# Side-chain replacements in a nanobody designed against an EthD domain protein

The starting design was a 114-residue nanobody modelled against an EthD domain-containing protein from Sporocadaceae.

Target sequence: MAPVILNVAYPSGSDFNVEYYTSKHIPLAVEGWKAITSGLKDWKLYTPLGDNSPYAAVLEVTFESMEALVSVQTKAPAELQTKLKEDLVNYSTKPPSMWVSELKASL

Starting nanobody: QVQLVESGGGLVQAEGSLRLSCLVSGDTFPFSVMGWYRQAPGKQREFVARIDYKGDTEYADSVRGRFTISKDNSKKTLYLQMGSLQPEDTAVYYCRLDFFWDYWGQGTQVTVSS

A model of the two together, with the target as the first chain:
Amino acid sequence: MAPVILNVAYPSGSDFNVEYYTSKHIPLAVEGWKAITSGLKDWKLYTPLGDNSPYAAVLEVTFESMEALVSVQTKAPAELQTKLKEDLVNYSTKPPSMWVSELKASL
Amino acid sequence: QVQLVESGGGLVQAEGSLRLSCLVSGDTFPFSVMGWYRQAPGKQREFVARIDYKGDTEYADSVRGRFTISKDNSKKTLYLQMGSLQPEDTAVYYCRLDFFWDYWGQGTQVTVSS
């Protein structure tokens, strides 16, 4: 199974709080998800350098396989997932778009 | 953002059939766990059927053999084919999509008359 990336992108104009997201929100998610699977490998957060981006921030979470990603979906405690969803108000005025990508080529 | 719109509910006589549809907006549909839940008046919402991203299905015992869940990834549509309907199947039926966050439709009423 090939590695997959969960993409989480917040639209421009969301008043996105990078410090809160990286210091509070991401650690809450990653700690909880790593308790479920060893297949969460990496995360990277990107913000735009220019003014015309459609996104204020884009998170890439790398899982070793689609099965690892799905195990988080199916086994995460409902309390954790609710807490993550409710935390949105602390770092963004707009909800994210999400999609899954597969690595096809790299340097 | 993800939105779910159910359709296909209505009034049907016992032993009849209905097909519910749930149109999903958003890009996560092929990777999501999707399902149908129902809530009769005065009762808690209960699980009906579920389909995962591989197409594997699970059914509540009360509907096994009578209901079939399926999906069409190209149309981003979840289906519930309901057969041999009985008055106890009367409920509001809700579509659910689960991809890190859970999303619910507004529901569609199914009424089975005797």

Numbering runs sequentially along each chain, without an antibody scheme. Every structure and outcome here came from computation, and none was measured in the laboratory.

The nanobody's CDR3 loop made most of the interface. Its F99 lay against target L6, L69, Q73, M98 and V100, its F100 against L6, W33, L69, V72 and Q73, and its W101 against K85, P96 and M98. Backbone hydrogen bonds tied the loop to target Q73, Q81 and K85. In CDR1, T28 met target M98, and F31 met target M66 and V100. In CDR2, Y53 rested on target V70, while K54 formed a salt bridge with target E67.

Each candidate was built from the incumbent, the best design so far, and compared with it.

## 1. Y53W

Y53W was predicted to be tolerated, with no real gain, so the starting design remained the incumbent. The larger ring reached only target V70, as tyrosine had, although binder W101 picked up target P95.

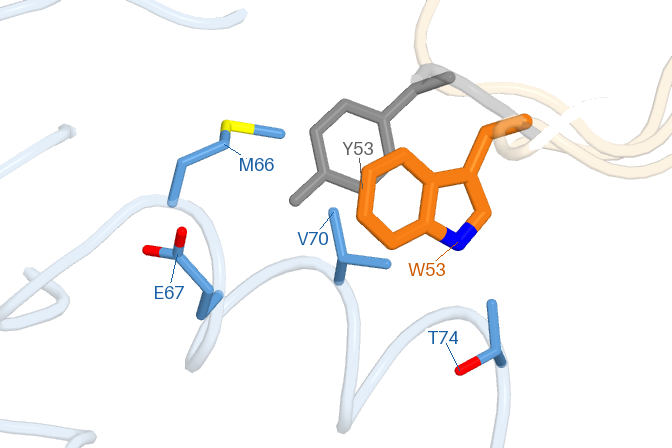
Y53W, with the old side chain in gray, the new one in orange, and target M66, E67, V70 and T74 in blue. Only one of the repeated predictions is pictured each time, with dashes for its possible hydrogen bonds; some don't hold up in repeat predictions, and the text doesn't count them.

## 2. F99Y/W101Q

F99Y/W101Q ranked worse. No reliable pose emerged, leaving the new contacts unknown. Both replacements added polarity where the old rings had met mostly nonpolar surface around target M98, a plausible cost.

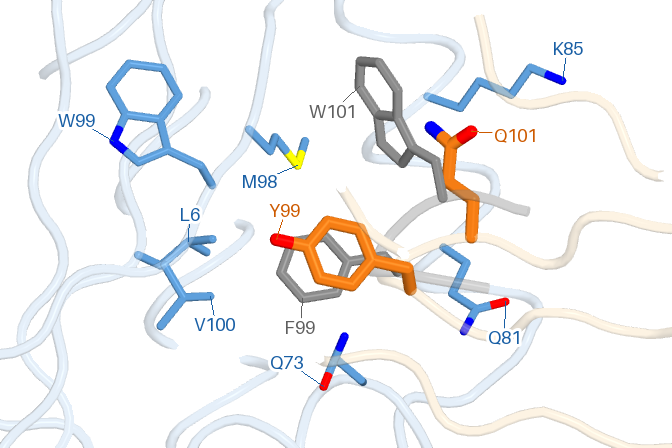
F99Y/W101Q near target L6, Q73, K85 and M98.

## 3. F31I/F99L

F31I/F99L was computed to be unfavorable, and its placement was uncertain. Both side chains stayed hydrophobic, so the size or flatness of a lost ring may have mattered near target M66, L69 and V100.

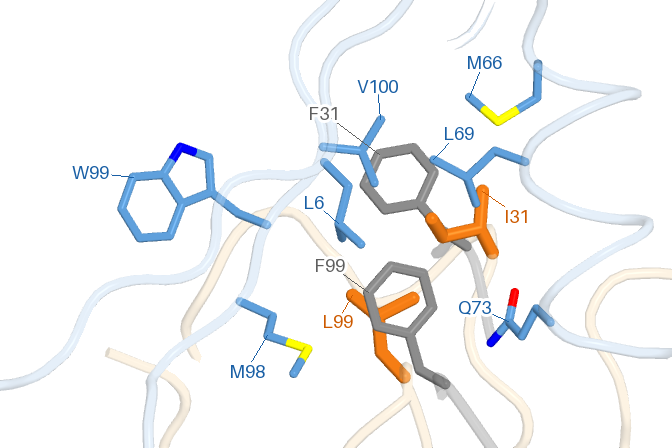
F31I/F99L with target M66, L69, M98 and V100.

## 4. Y53P

Y53P was predicted to improve binding and became the incumbent. Proline kept target V70 and added T74. Binder V33 also reached T74, and binder F31 gained a backbone hydrogen bond to target Q73. The compact, rigid residue may have let the loops settle closer to this helix.

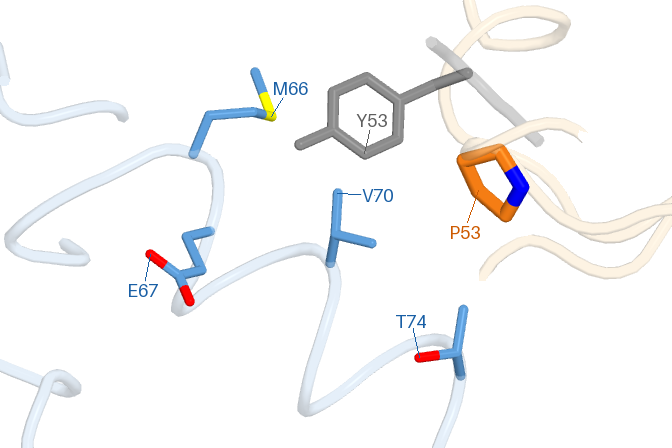
Y53P beside target M66, E67, V70 and T74.

## 5. W101F/Y103F

With W101F/Y103F, predicted affinity was higher, and both replacements were carried forward. F101 retained target L88, P96 and M98 but released K85 and P95. F103 met target M98, where tyrosine had lacked a stable partner.

Target K85 gained a salt bridge with binder D98, though it also neared the positive binder R96, and backbone hydrogen bonds to target Q81 and K85 disappeared. The new packing and charge pairing may have outweighed these costs, but neither replacement could be credited alone.

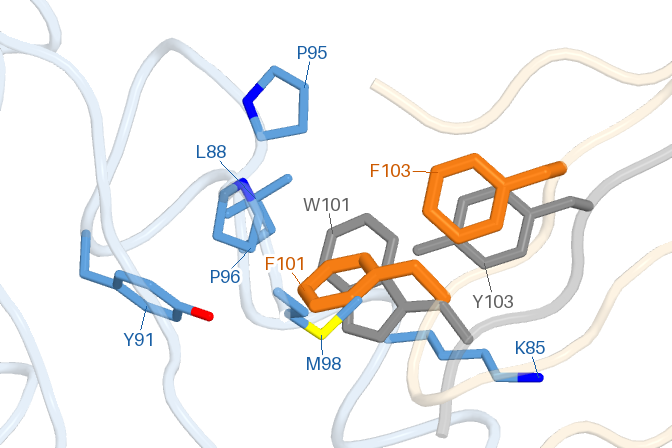
W101F/Y103F with target K85, L88, P96 and M98.

## 6. F31L/F100L

F31L/F100L was predicted to be strongly damaging. L31 kept target M66 but lost V100. L100 held target L6, W33 and M98, exchanging the packing against V72 and Q73 for a backbone hydrogen bond to Q73. Binder P53 and F99 also lost target V70 and L69, respectively, suggesting a looser fit along the helix.

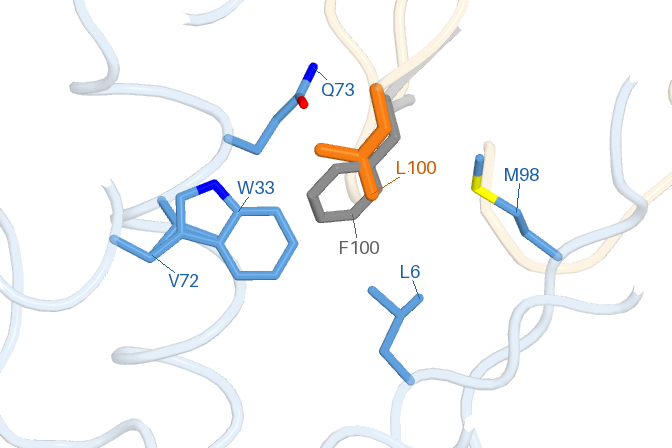
F100L among target L6, W33, V72, Q73 and M98.

## 7. F31I/F100M

Predicted affinity was far lower for F31I/F100M, which could not be placed reliably. The pair removed the rings facing target M66 and W33. Branched isoleucine and flexible methionine may have filled those spaces poorly, but their separate effects were unknown.

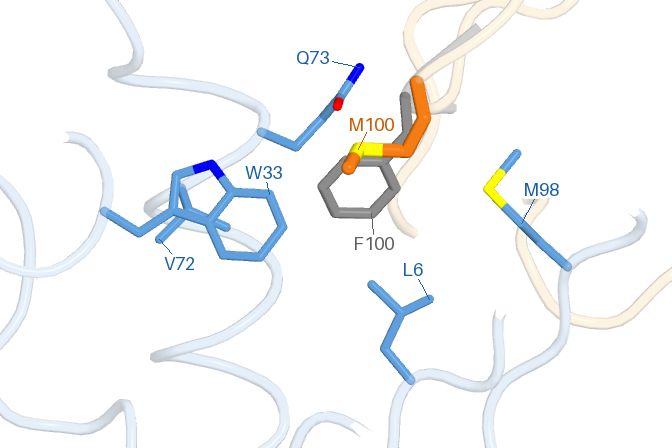
F100M with target L6, W33, V72, Q73 and M98.

## 8. P53Y

P53Y ranked far worse, so proline stayed. The restored tyrosine touched target V70 but missed T74. That loss may have mattered more than binder T28 gaining target M98, or binder D98 regaining its backbone hydrogen bond to target Q73.

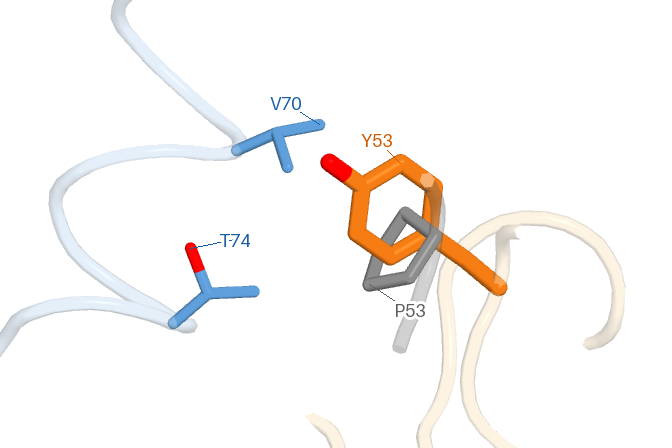
P53Y beside target V70 and T74.

## 9. V33A

V33A was predicted to impair binding. Valine had only grazed target T74, and alanine made no lasting contact. Binder F31, P53 and F99 lost target V100, V70 and M98, respectively, although F31 gained V70. Valine may therefore have supported the surrounding loops.

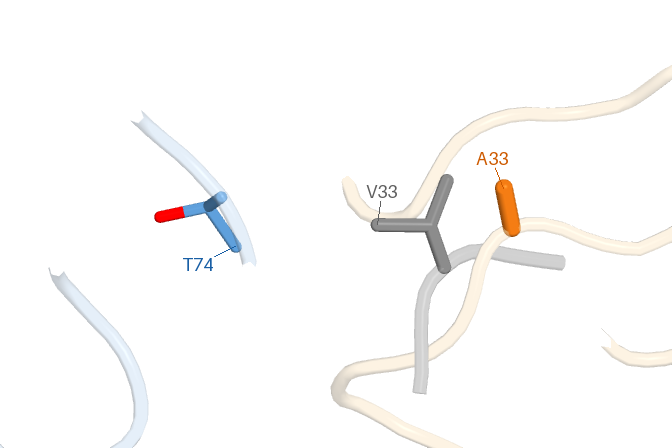
V33A near target T74.

## 10. F101I

F101I was computed to be unfavorable. Phenylalanine had covered target L88, P96 and M98, whereas isoleucine merely brushed the latter two. Binder D102 and F103 also lost their packing against target K85 and M98. This patch appeared to need the reach of a ring.

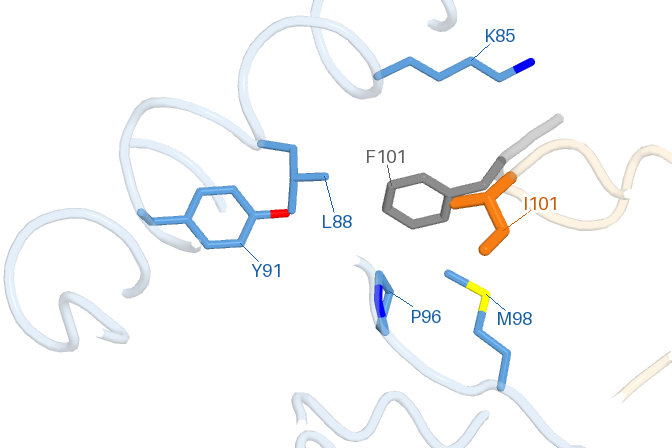
F101I facing target K85, L88, Y91, P96 and M98.

## 11. F100W/F103W

For F100W/F103W, predicted affinity was much lower. W100 reached target V8 and H25, hydrogen bonding to the histidine, but gave up V72 and Q73. W103 left target M98 and only skimmed P96. The bulkier rings may have traded useful contacts for less useful ones.

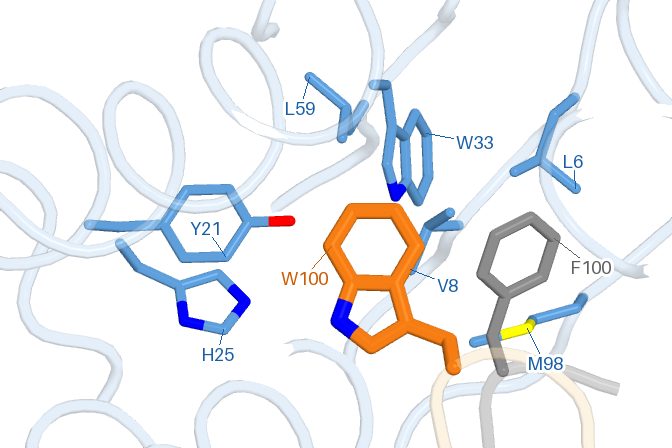
F100W among target L6, V8, H25, W33 and M98.

## 12. P53Y/F100L

P53Y/F100L was predicted to be advantageous and became the incumbent. Y53 now lay against target T74 without V70. L100 kept target L6, W33, V72 and Q73, released M98 and added a backbone hydrogen bond to Q73. Binder D98 also bonded to Q73, and the backbones of binder V2 and target M98 paired up.

Each replacement had appeared in a candidate that ranked far worse. Only F100L separated this design from candidate 8, so leucine was favorable alongside Y53, with F31 intact. Its smaller size may have allowed the nanobody to sit differently.

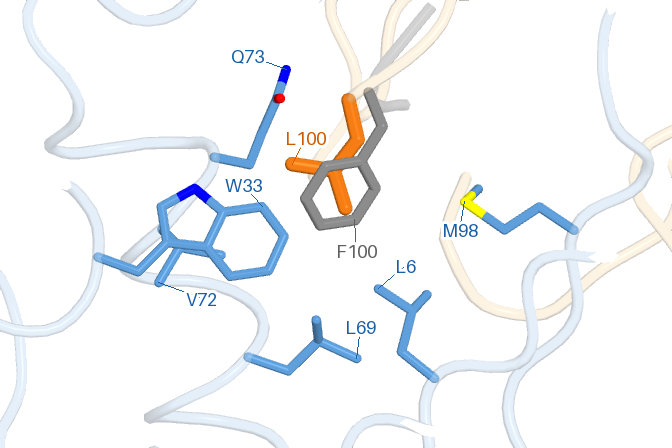
F100L surrounded by target L6, W33, L69, V72, Q73 and M98.

## 13. F99W/L100I

F99W/L100I ranked far worse and yielded no dependable pose. Tryptophan may have crowded the space F99 had occupied between target L69, Q73 and M98, or isoleucine's branch near the backbone may have disturbed the fit against target V72 and Q73.

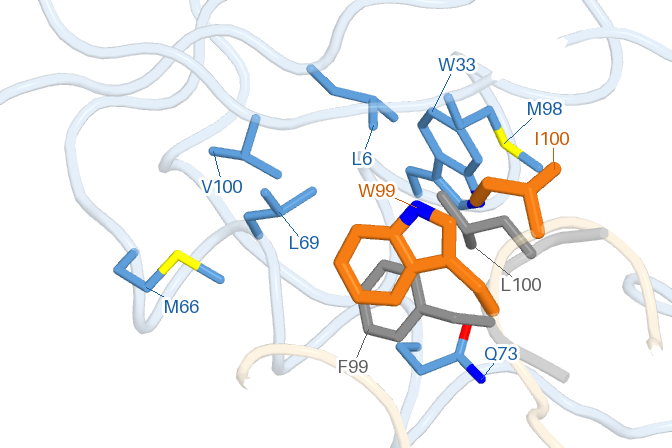
F99W/L100I near target L6, W33, L69, Q73 and M98.

## 14. V33A

On this incumbent, V33A was computed to be highly unfavorable. Both valine and alanine made only glancing contact with target Q73. Binder F99 lost target M98, which binder L100 picked up, and binder F101 moved from target V8 to L88 and P95. These shifts again suggested an indirect role but did not explain so large a drop.

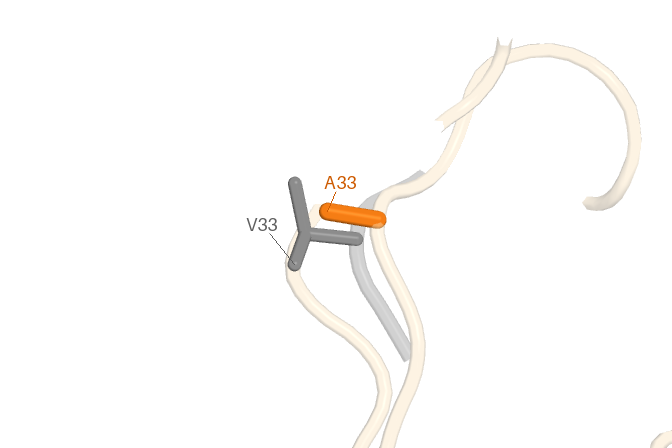
V33A, with no target residue near enough to be drawn.

## 15. F31E/F103W

F31E/F103W was predicted to impair binding severely, and its pose was unresolved. Glutamate brought a charge to a position that had faced nonpolar target M66 and V70, while tryptophan enlarged the ring beside target M98. Either could have been responsible.

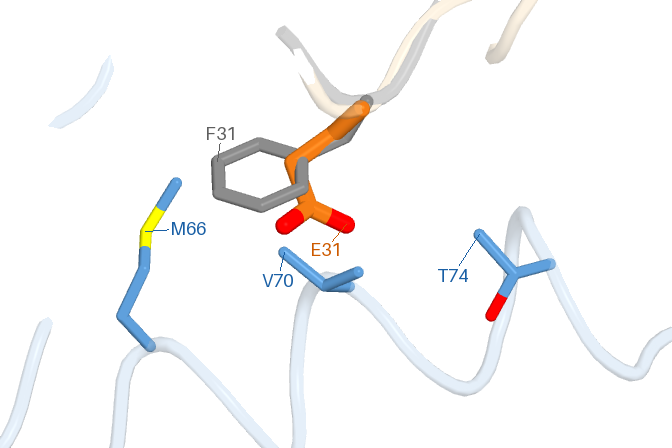
F31E, laid onto the incumbent's pose, beside target M66, V70 and T74.

## 16. F31L/L100G

Predicted affinity fell sharply with F31L/L100G, and no trustworthy placement was found. Glycine presumably emptied the pocket lined by target L6, W33 and V72 and loosened CDR3, while L31 offered target M66 and V70 less surface.

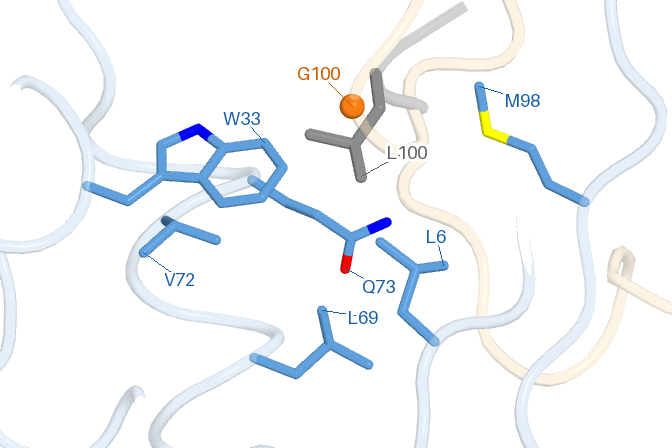
L100G with target L6, W33, L69, V72, Q73 and M98.

## 17. F99I/F101I

F99I/F101I was predicted to be very damaging, with the new contacts left uncertain. F99 had met target L69, Q73 and M98, and F101 had met target V8 and P96. Shorter, branched side chains probably could not span these surfaces, consistent with candidate 10.

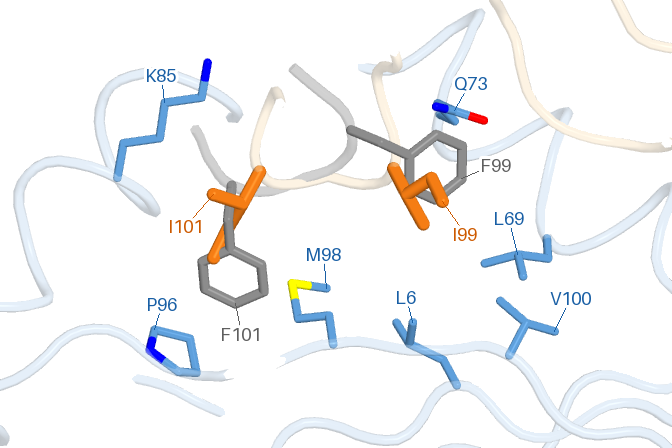
F99I/F101I near target L69, Q73, P96 and M98.

## 18. D27T

D27T ranked far worse and could not be positioned with confidence. Aspartate had scarcely reached target M66 and V100, so its contacts did not explain the result. It may have helped shape CDR1.

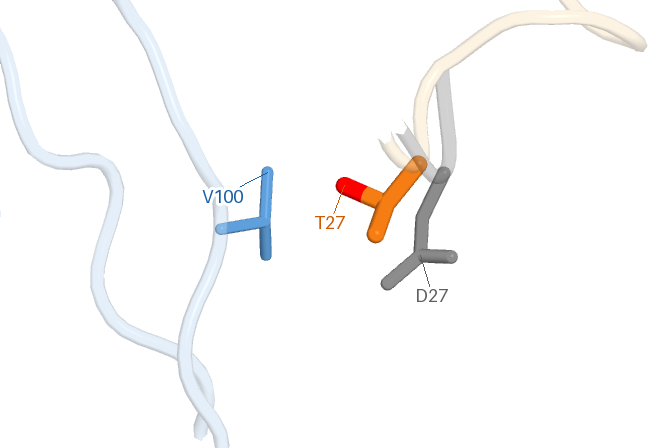
D27T, laid onto the incumbent's pose, near target V100.

## The final design

Candidate 12 was the best overall, ranking far better than the start, with a confidently predicted interface. Position 53 had returned to tyrosine, leaving F100L/W101F/Y103F as the net change.

Final nanobody: QVQLVESGGGLVQAEGSLRLSCLVSGDTFPFSVMGWYRQAPGKQREFVARIDYKGDTEYADSVRGRFTISKDNSKKTLYLQMGSLQPEDTAVYYCRLDFLFDFWGQGTQVTVSS

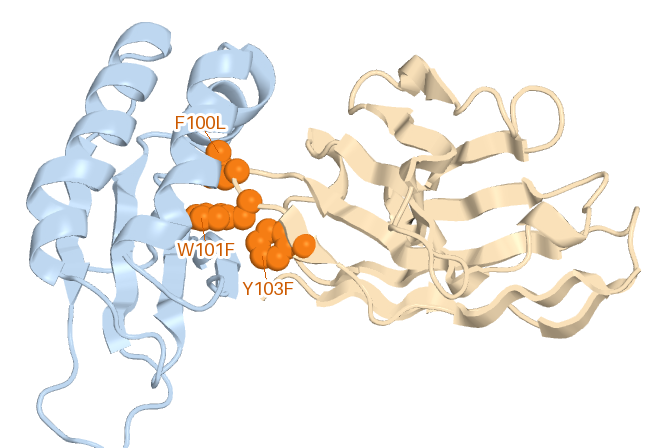
The final complex, with the target in pale blue, the binder in pale orange, and side chains that differ from the start as orange spheres.

## What this target wants from a binder

The predictions favored a hydrophobic CDR3 with closely fitted side chains: F99 against target L69, Q73 and M98, F101 against V8 and P96, and F103 against M98. At binder position 100, facing target L6, W33 and V72, leucine was preferred when F31 and Y53 were present.

Around that core, they favored binder F31 on target M66 and V70, and a proline or tyrosine at 53 seated so as to reach target T74. The best model also paired the acidic binder D98 and D102 with target K85, and made backbone hydrogen bonds to target Q73 and M98.

The predictions argued against isoleucine at binder position 101, and against V33A and D27T despite those residues' minimal contact. Every candidate that replaced F31 or F99, or introduced tryptophan at 99, 100 or 103, also ranked worse, though these changes were only tried in pairs. Neither extra bulk nor hydrophobicity alone was enough, and a replacement's predicted value could depend on what accompanied it.